The starting design is a 126-residue nanobody modelled against a DUF7693 domain-containing protein. Nothing here was measured: every structure and every effect on binding is a prediction.

Target: MTHRRSPNARDVYQCLRNVALGVHHLEVAARRDGGLIDVGIQGWQLTLALDTEGLAHCVRCQAPDGEQAGLEHWQRYGTNPADLLSLWERTQLERLLAP

Starting nanobody: QVQLVETGGGLVQPGGSLRLSCTASGFTIEDYASRWVRQAPGKGLEWLSGIRRDTNRTTYADSVKGRFTISRDNAKNTLYLQMNSLQPDDTAVYFCAAEGVGFDDGYYYYDGMDYWGQGTQVTVSS

A model of the two together, with the target as the first chain:
Amino acid sequence: MTHRRSPNARDVYQCLRNVALGVHHLEVAARRDGGLIDVGIQGWQLTLALDTEGLAHCVRCQAPDGEQAGLEHWQRYGTNPADLLSLWERTQLERLLAP
Amino acid sequence: QVQLVETGGGLVQPGGSLRLSCTASGFTIEDYASRWVRQAPGKGLEWLSGIRRDTNRTTYADSVKGRFTISRDNAKNTLYLQMNSLQPDDTAVYFCAAEGVGFDDGYYYYDGMDYWGQGTQVTVSS
């Protein structure tokens, strides 16, 4: 039985970790003003925010099953997915997100 | 055993300062994304501040930016919240929490690996 739930921070972290490890590819769909980057990863759609110090946070996501989550869901009392990345994982992702 | 223990709460006058501590046992706090969250009487949880794993990058809710400072002492396995310019609206139970991913045999993530302390009461009153 499939039970749909909004993605939690750890679900999105796992998606990002798989990219950092080279298991999945990240496709840049758009680069927008304010350092926002829309990416696709194995059916996930994420909007990531970069600033002058690197990857700042994940703004929103849509899982392959269509469930969505964003800042209001994660940071109201929890953790942003980008905050779960190790330094190494974040470094790999930032290299891939660089123009 | 894994736990987070908050200390440092208490009664403080308006305009005062207080430093909360949160000591982790059974895991290395630096390996987790850590945060402070509070719950005022009759209200829901309010995220206040977070610090990234492995780094000192910090974030703050607008309501506390400029007054509160989160920090982590990795040698002491302890998270801190320095609270300045406290007002009655800051009265709440303050929780520290740490979220991370564990590894078990054959798996690289876990659901529910989000550790919370039991909270410490801060009361700002004349």

Numbering runs sequentially along each chain, without an antibody scheme. The binder's CDR3 loop lies along the target helix bearing Arg10, Tyr13, Gln14 and Arg17. CDR2 reaches the target's Asp51, Leu55, Ala56 and the stretch from Asp83 to Arg90, while CDR1 and the framework sit around target Tyr77 to Thr79. Each design mutates the current lead, the best binder so far.

## Design 1: Arg57 to Asn

Problem: Binder Arg57 forms a salt bridge with target Asp51 and rests against Ala56. What's the verdict on Arg57 to Asn?

Solution: Unfavourable, with weaker predicted binding. Asn57 only grazes target Glu53, probably because a short, neutral side chain cannot replace the charge pair. The starting design stays.

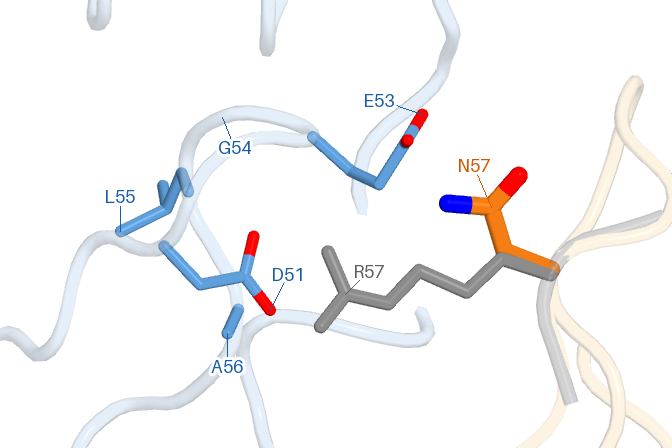
Arg57 to Asn near target Asp51, Glu53 and Ala56, with the old side chain gray, the new one orange and target residues blue. Each close-up shows one of several predicted models, with close polar atoms joined by dashes; the text counts only contacts that most of the models share.

## Design 2: Gly102 to Ile, Tyr107 to Gly

Problem: Neither binder residue touches the target steadily. Tell me if Gly102 to Ile with Tyr107 to Gly compromises binding.

Solution: It doesn't; predicted binding strengthens, and this becomes the current lead. Ile102 makes no lasting contact, but Gly107's backbone hydrogen-bonds to target Arg17. Glycine's flexibility may permit that approach, though neither mutation can be credited alone.

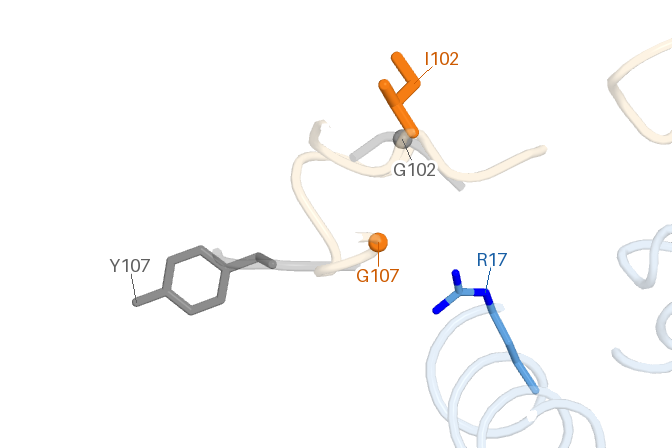
Tyr107 to Gly and Gly102 to Ile with target Arg17, the old binder laid onto the new pose.

## Design 3: Thr55 to Ser, Tyr109 to Pro

Problem: Binder Thr55 brushes target Leu87 and Arg90, while Tyr109 leans on target Gln14. Suppose Thr55 to Ser and Tyr109 to Pro were introduced. What would happen?

Solution: Binding is predicted to improve, so both are kept. Ser55 still brushes Arg90, and Pro109 still meets Gln14. Binder Asp54 gains packing against target Leu87, while binder Arg53 and Arg57 lose contacts with target Leu85 and Glu53, respectively. Proline may stiffen CDR3, but the contacts offer no clear explanation.

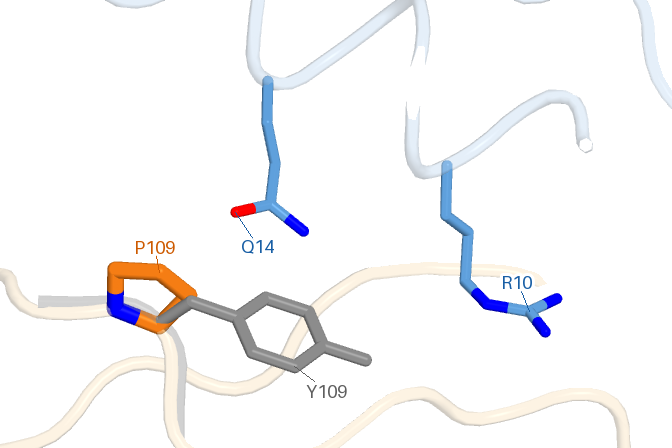
Tyr109 to Pro beside target Arg10 and Gln14.

## Design 4: Met113 to Lys

Problem: Binder Met113 only skims target Arg10. Does the Met113 to Lys variant lose affinity?

Solution: No, predicted affinity is about the same. Lys113 also skims Arg10, apparently too lightly for its charge to matter. The current lead keeps methionine.

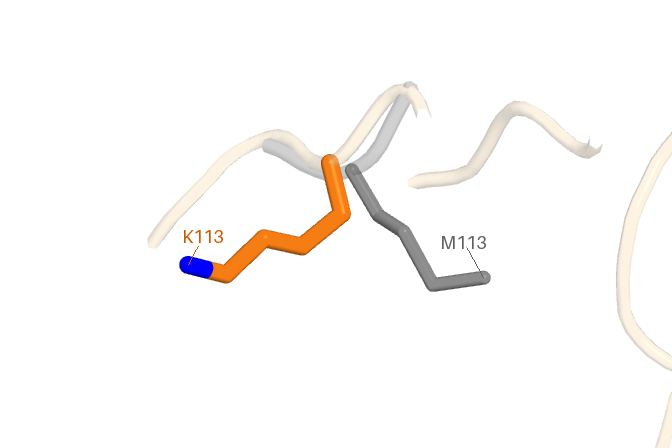
Met113 to Lys, with no target residue close enough to draw.

## Design 5: Arg52 to Asp, Phe103 to Glu

Problem: Binder Arg52 pairs with target Asp83 and hydrogen-bonds to the backbones of Leu55 and Ala56, despite nearby Arg90. Binder Phe103 lies against target Tyr13 and Arg17. Do Arg52 to Asp and Phe103 to Glu improve or worsen binding?

Solution: They worsen predicted binding greatly and are dropped. Asp52 gains a salt bridge with Arg90 but loses the backbone bonds and sits against negative Asp83. Glu103 hardly reaches Arg17. Either mutation could be responsible.

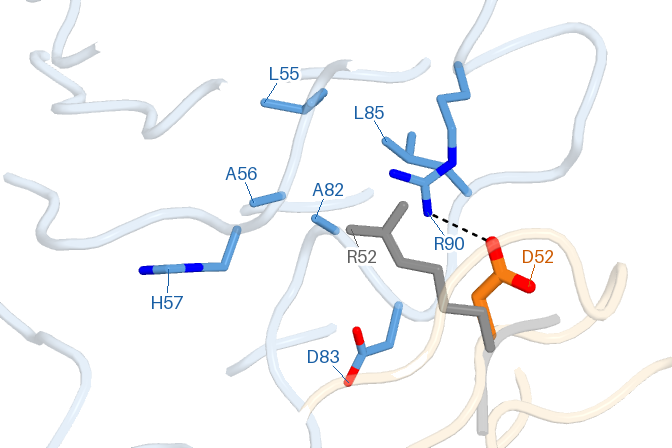
Arg52 to Asp among target Leu55, Ala56, Asp83 and Arg90.

## Design 6: Asp54 to Ile, Gly112 to Glu

Problem: Binder Asp54 nestles against target Ser86 and Leu87, hydrogen-bonding to the latter's backbone. Binder Gly112 grazes target Arg10. What's the verdict on Asp54 to Ile with Gly112 to Glu?

Solution: Unfavourable, with far weaker computed binding; neither is kept. Ile54 loses the hydrogen bond and most of the packing. Glu112 bonds with target Arg10 and Gln14 but approaches negative Asp11. The losses, that repulsion or both may outweigh the gains.

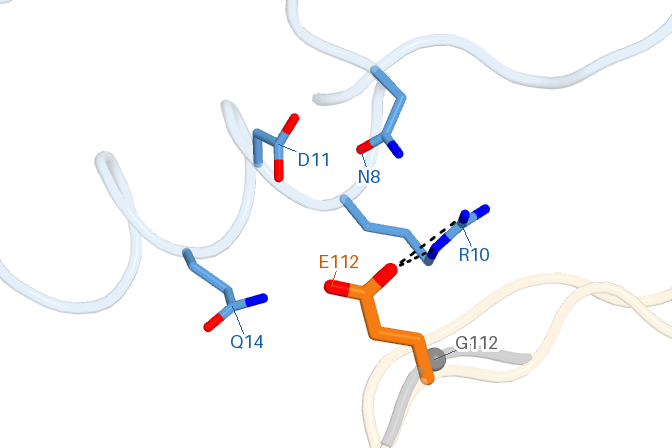
Gly112 to Glu near target Arg10, Asp11 and Gln14.

## Design 7: Asp54 to Tyr

Problem: Binder Asp54, against target Ser86 and Leu87, now changes alone. Tell me if Asp54 to Tyr compromises binding.

Solution: Yes, predicted binding is badly compromised, so aspartate stays. Tyr54 finds no stable contact, and binder Arg53 loses its packing against Ser86. The site seems to suit a small hydrogen-bond acceptor.

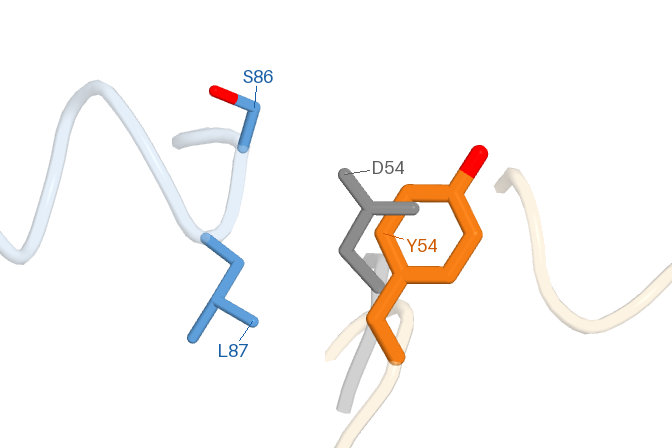
Asp54 to Tyr beside target Ser86 and Leu87.

## Design 8: Glu99 to Ser, Gly100 to Tyr

Problem: Binder Glu99 forms a salt bridge with target Arg10, hydrogen-bonds to Thr79 and touches Leu84. Binder Gly100 skims Arg10 and Leu84. Suppose Glu99 to Ser and Gly100 to Tyr were introduced. What would follow?

Solution: Binding is expected to weaken sharply, and both are discarded. The nanobody cannot be placed reliably, so its new contacts are unknown. Lost charge pairing and crowding are both plausible causes.

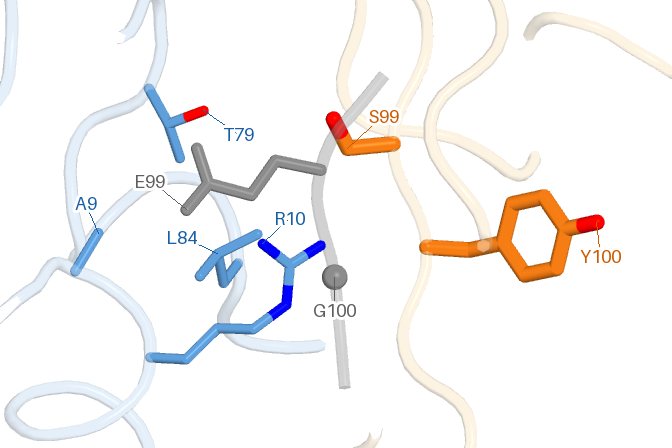
Glu99 to Ser and Gly100 to Tyr with target Arg10, Thr79 and Leu84.

## Design 9: Arg53 to Leu

Problem: Binder Arg53 pairs with target Glu89 and hydrogen-bonds to Tyr13 and the backbones of Asp83 and Leu84. Does the Arg53 to Leu variant lose affinity?

Solution: Yes, much predicted affinity is lost, so arginine stays. Leu53 fits against target Leu84 to Ser86 without those polar bonds, and binder Asp54 lets go of target Leu87. Packing alone appears insufficient.

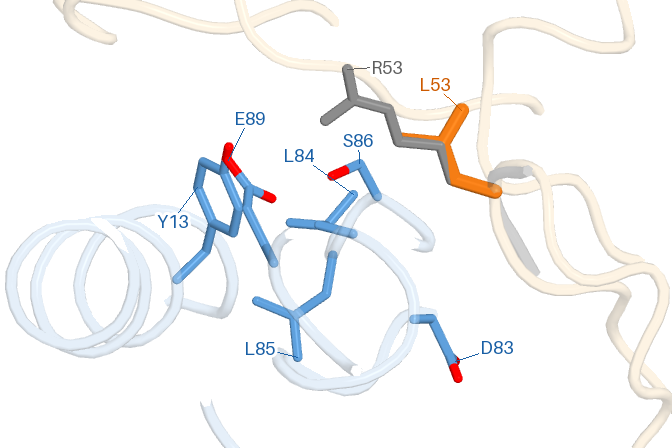
Arg53 to Leu among target Tyr13, Leu84, Ser86 and Glu89.

## Design 10: Gly100 to Trp, Gly107 to Ile

Problem: Binder Gly100 brushes target Arg10 and Leu84, and Gly107's backbone bonds to target Arg17. Can you tell whether Gly100 to Trp with Gly107 to Ile improves or worsens binding?

Solution: It worsens modelled binding severely and is set aside. No dependable pose emerges. Either larger side chain might disrupt a loop shape that glycine allows.

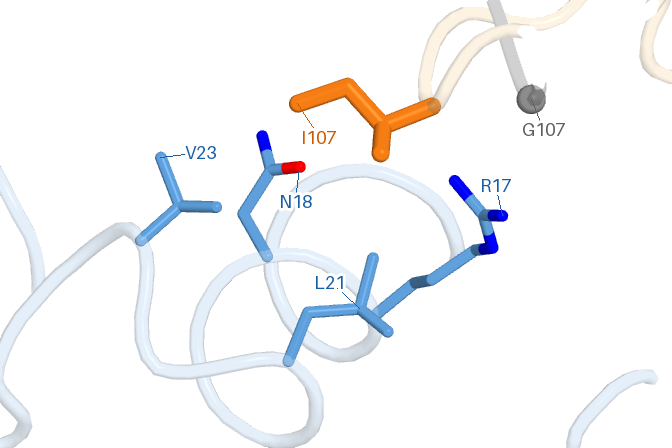
Gly107 to Ile near target Arg17, Asn18 and Leu21.

## Design 11: Arg52 to Tyr, Asp114 to Ile

Problem: Binder Arg52 holds target Leu55, Ala56 and Asp83, while Asp114 just reaches target Arg10. What's the verdict on Arg52 to Tyr with Asp114 to Ile?

Solution: Unfavourable, with much weaker predicted binding, and the current lead stands. The pose is too uncertain to read. Losing arginine's bonds is a plausible cause, but Ile114 may contribute.

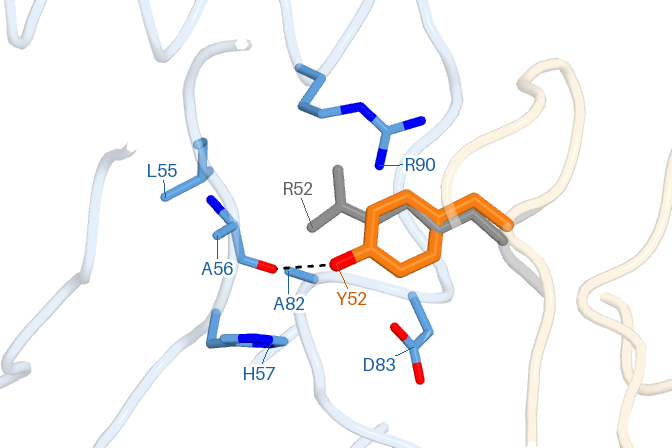
Arg52 to Tyr with target Leu55, Ala56 and Asp83.

## Design 12: Arg53 to Leu, Asp54 to Leu

Problem: These binder neighbours make polar bonds to target Tyr13, Asp83, Leu84, Leu87 and Glu89. Tell me if Arg53 to Leu with Asp54 to Leu compromises binding.

Solution: Yes, computed binding suffers heavily, and neither is kept. No convincing placement is found. The result fits the earlier signs that this loop depends on polar side chains.

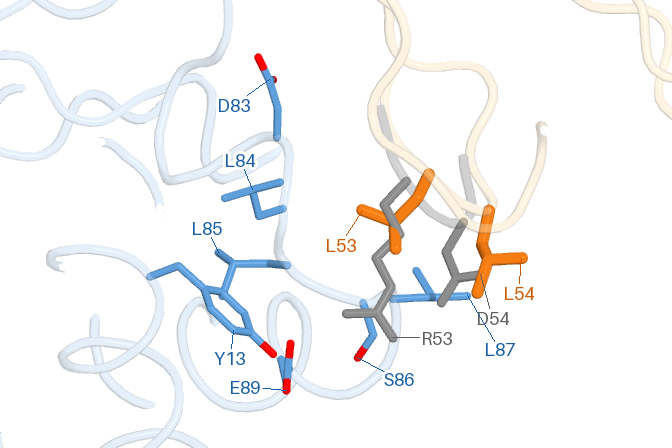
Arg53 to Leu and Asp54 to Leu near target Tyr13, Leu84, Leu87 and Glu89.

## Design 13: Gly112 to Asp

Problem: Binder Gly112 makes only glancing contact with target Arg10. Suppose Gly112 to Asp were introduced. What would happen?

Solution: Binding is predicted to improve, making this the current lead. Asp112 settles against Arg10 and forms a salt bridge, the likely source of the gain. Glutamate made that bridge in design 6, but it also approached target Asp11 and came with Ile54.

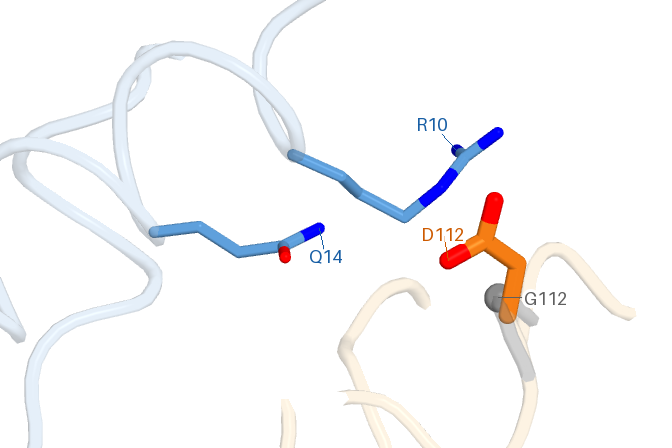
Gly112 to Asp beside target Arg10 and Gln14.

## Design 14: Val101 to Asn

Problem: Binder Val101 tucks against target Arg10, Tyr13 and Gln14. Does the Val101 to Asn variant lose affinity?

Solution: Yes, predicted affinity falls steeply, so valine stays. Asn101 retains only the Tyr13 contact. A polar amide probably suits the ring and neighbouring carbon chains less well than valine's methyl groups.

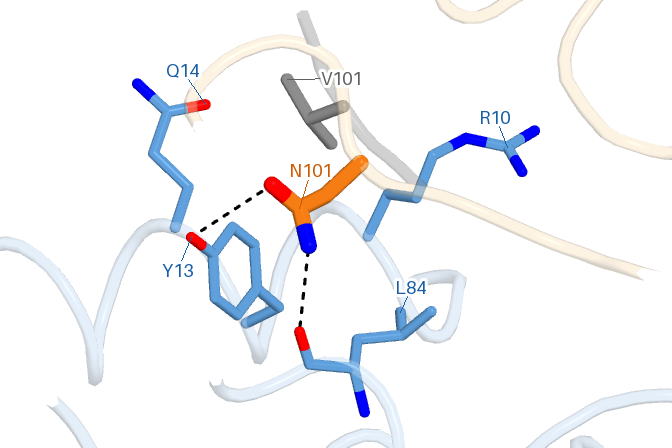
Val101 to Asn among target Arg10, Tyr13 and Gln14.

## Design 15: Ala33 to His

Problem: Binder Ala33, in CDR1, sits against target Thr79 and Asp83. Can you tell whether Ala33 to His improves or worsens binding?

Solution: It worsens predicted binding and is dropped. His33 keeps both contacts and adds a hydrogen bond to target Gly78's backbone. However, nearby packing shifts, and binder Arg53 loses its backbone bond to Asp83. The ring may nudge CDR2 out of place.

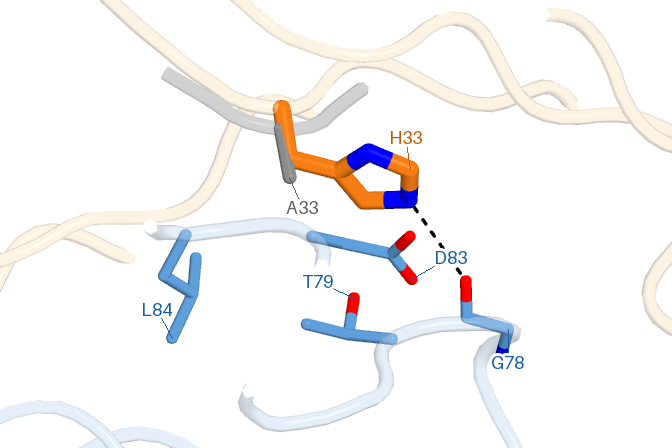
Ala33 to His beside target Gly78, Thr79 and Asp83.

## Design 16: Ser55 to Asp, Arg57 to Leu

Problem: Binder Ser55 grazes target Arg90, and Arg57 engages target Asp51 and Ala56. What's the verdict on Ser55 to Asp with Arg57 to Leu?

Solution: Unfavourable, with far weaker modelled binding; neither carries forward. Asp55 forms no salt bridge with Arg90, Leu57 loses steady contact, and binder Arg53's backbone bond to target Asp83 disappears. Design 1 suggests that losing Arg57 explains at least part of this.

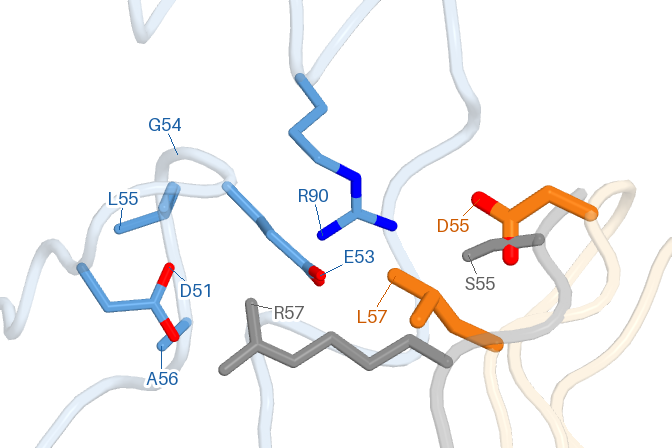
Arg57 to Leu and Ser55 to Asp with target Asp51, Ala56 and Arg90.

## Design 17: Arg52 to Gly, Glu99 to Ile

Problem: Binder Arg52 and Glu99 form salt bridges with target Asp83 and Arg10, respectively. Suppose Arg52 to Gly and Glu99 to Ile were introduced. How would binding respond?

Solution: It is predicted to weaken greatly, so the current lead holds. Gly52 scarcely meets Asp83, and Ile99 only brushes target Thr79 and Leu84. Losing both bridges and their accompanying hydrogen bonds is the likely cause, though each mutation's share is unknown.

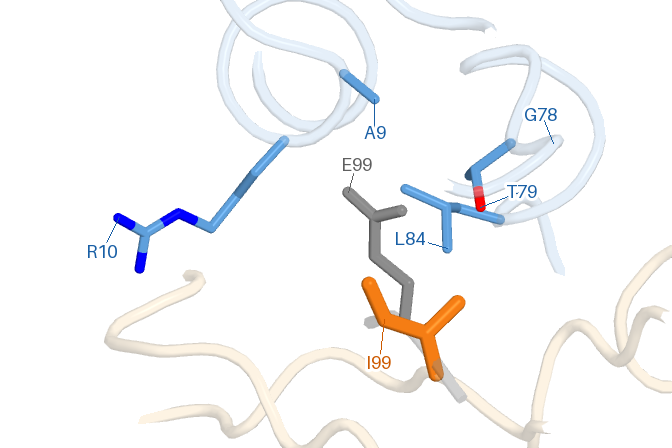
Glu99 to Ile near target Arg10, Thr79 and Leu84.

## What this target wants

Design 13 is the best overall, with a confidently modelled interface and far better predicted binding than the start. It carries Thr55 to Ser, Gly102 to Ile, Tyr107 to Gly, Tyr109 to Pro and Gly112 to Asp.

Final nanobody: QVQLVETGGGLVQPGGSLRLSCTASGFTIEDYASRWVRQAPGKGLEWLSGIRRDSNRTTYADSVKGRFTISRDNAKNTLYLQMNSLQPDDTAVYFCAAEGVIFDDGGYPYDDMDYWGQGTQVTVSS

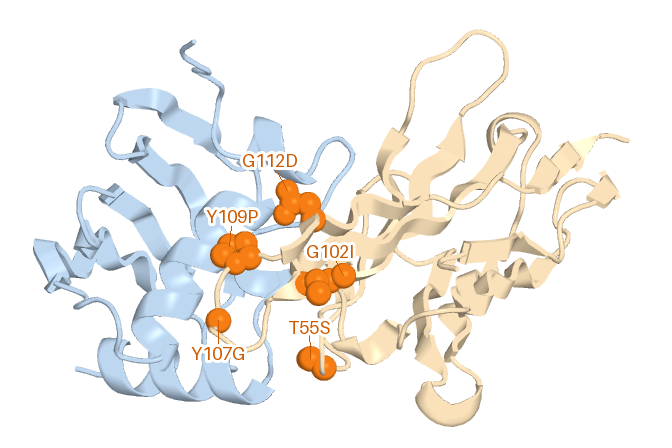
The final complex, with the target pale blue, the binder pale orange and side chains that differ from the start as orange spheres.

In CDR2, the predictions favour long, positive side chains: Arg52, Arg53 and Arg57 pair with target Asp83, Glu89 and Asp51, respectively. Among them, short Asp54 accepts a hydrogen bond from target Leu87's backbone. In CDR1, small Ala33 is preferred to histidine.

In CDR3, they favour acidic Glu99 and Asp112 around target Arg10, with hydrophobic Val101 and Phe103 along the same helix and flexible Gly107 beside target Arg17. The evidence for binder positions 52, 99, 103 and 107 comes from paired mutations, so it is less certain.

The predictions argue against trading CDR2's charged side chains for hydrophobic ones, making Val101 polar, or adding bulk at binder position 33 and possibly 100. A new contact appears most useful when it leaves the existing bonds intact.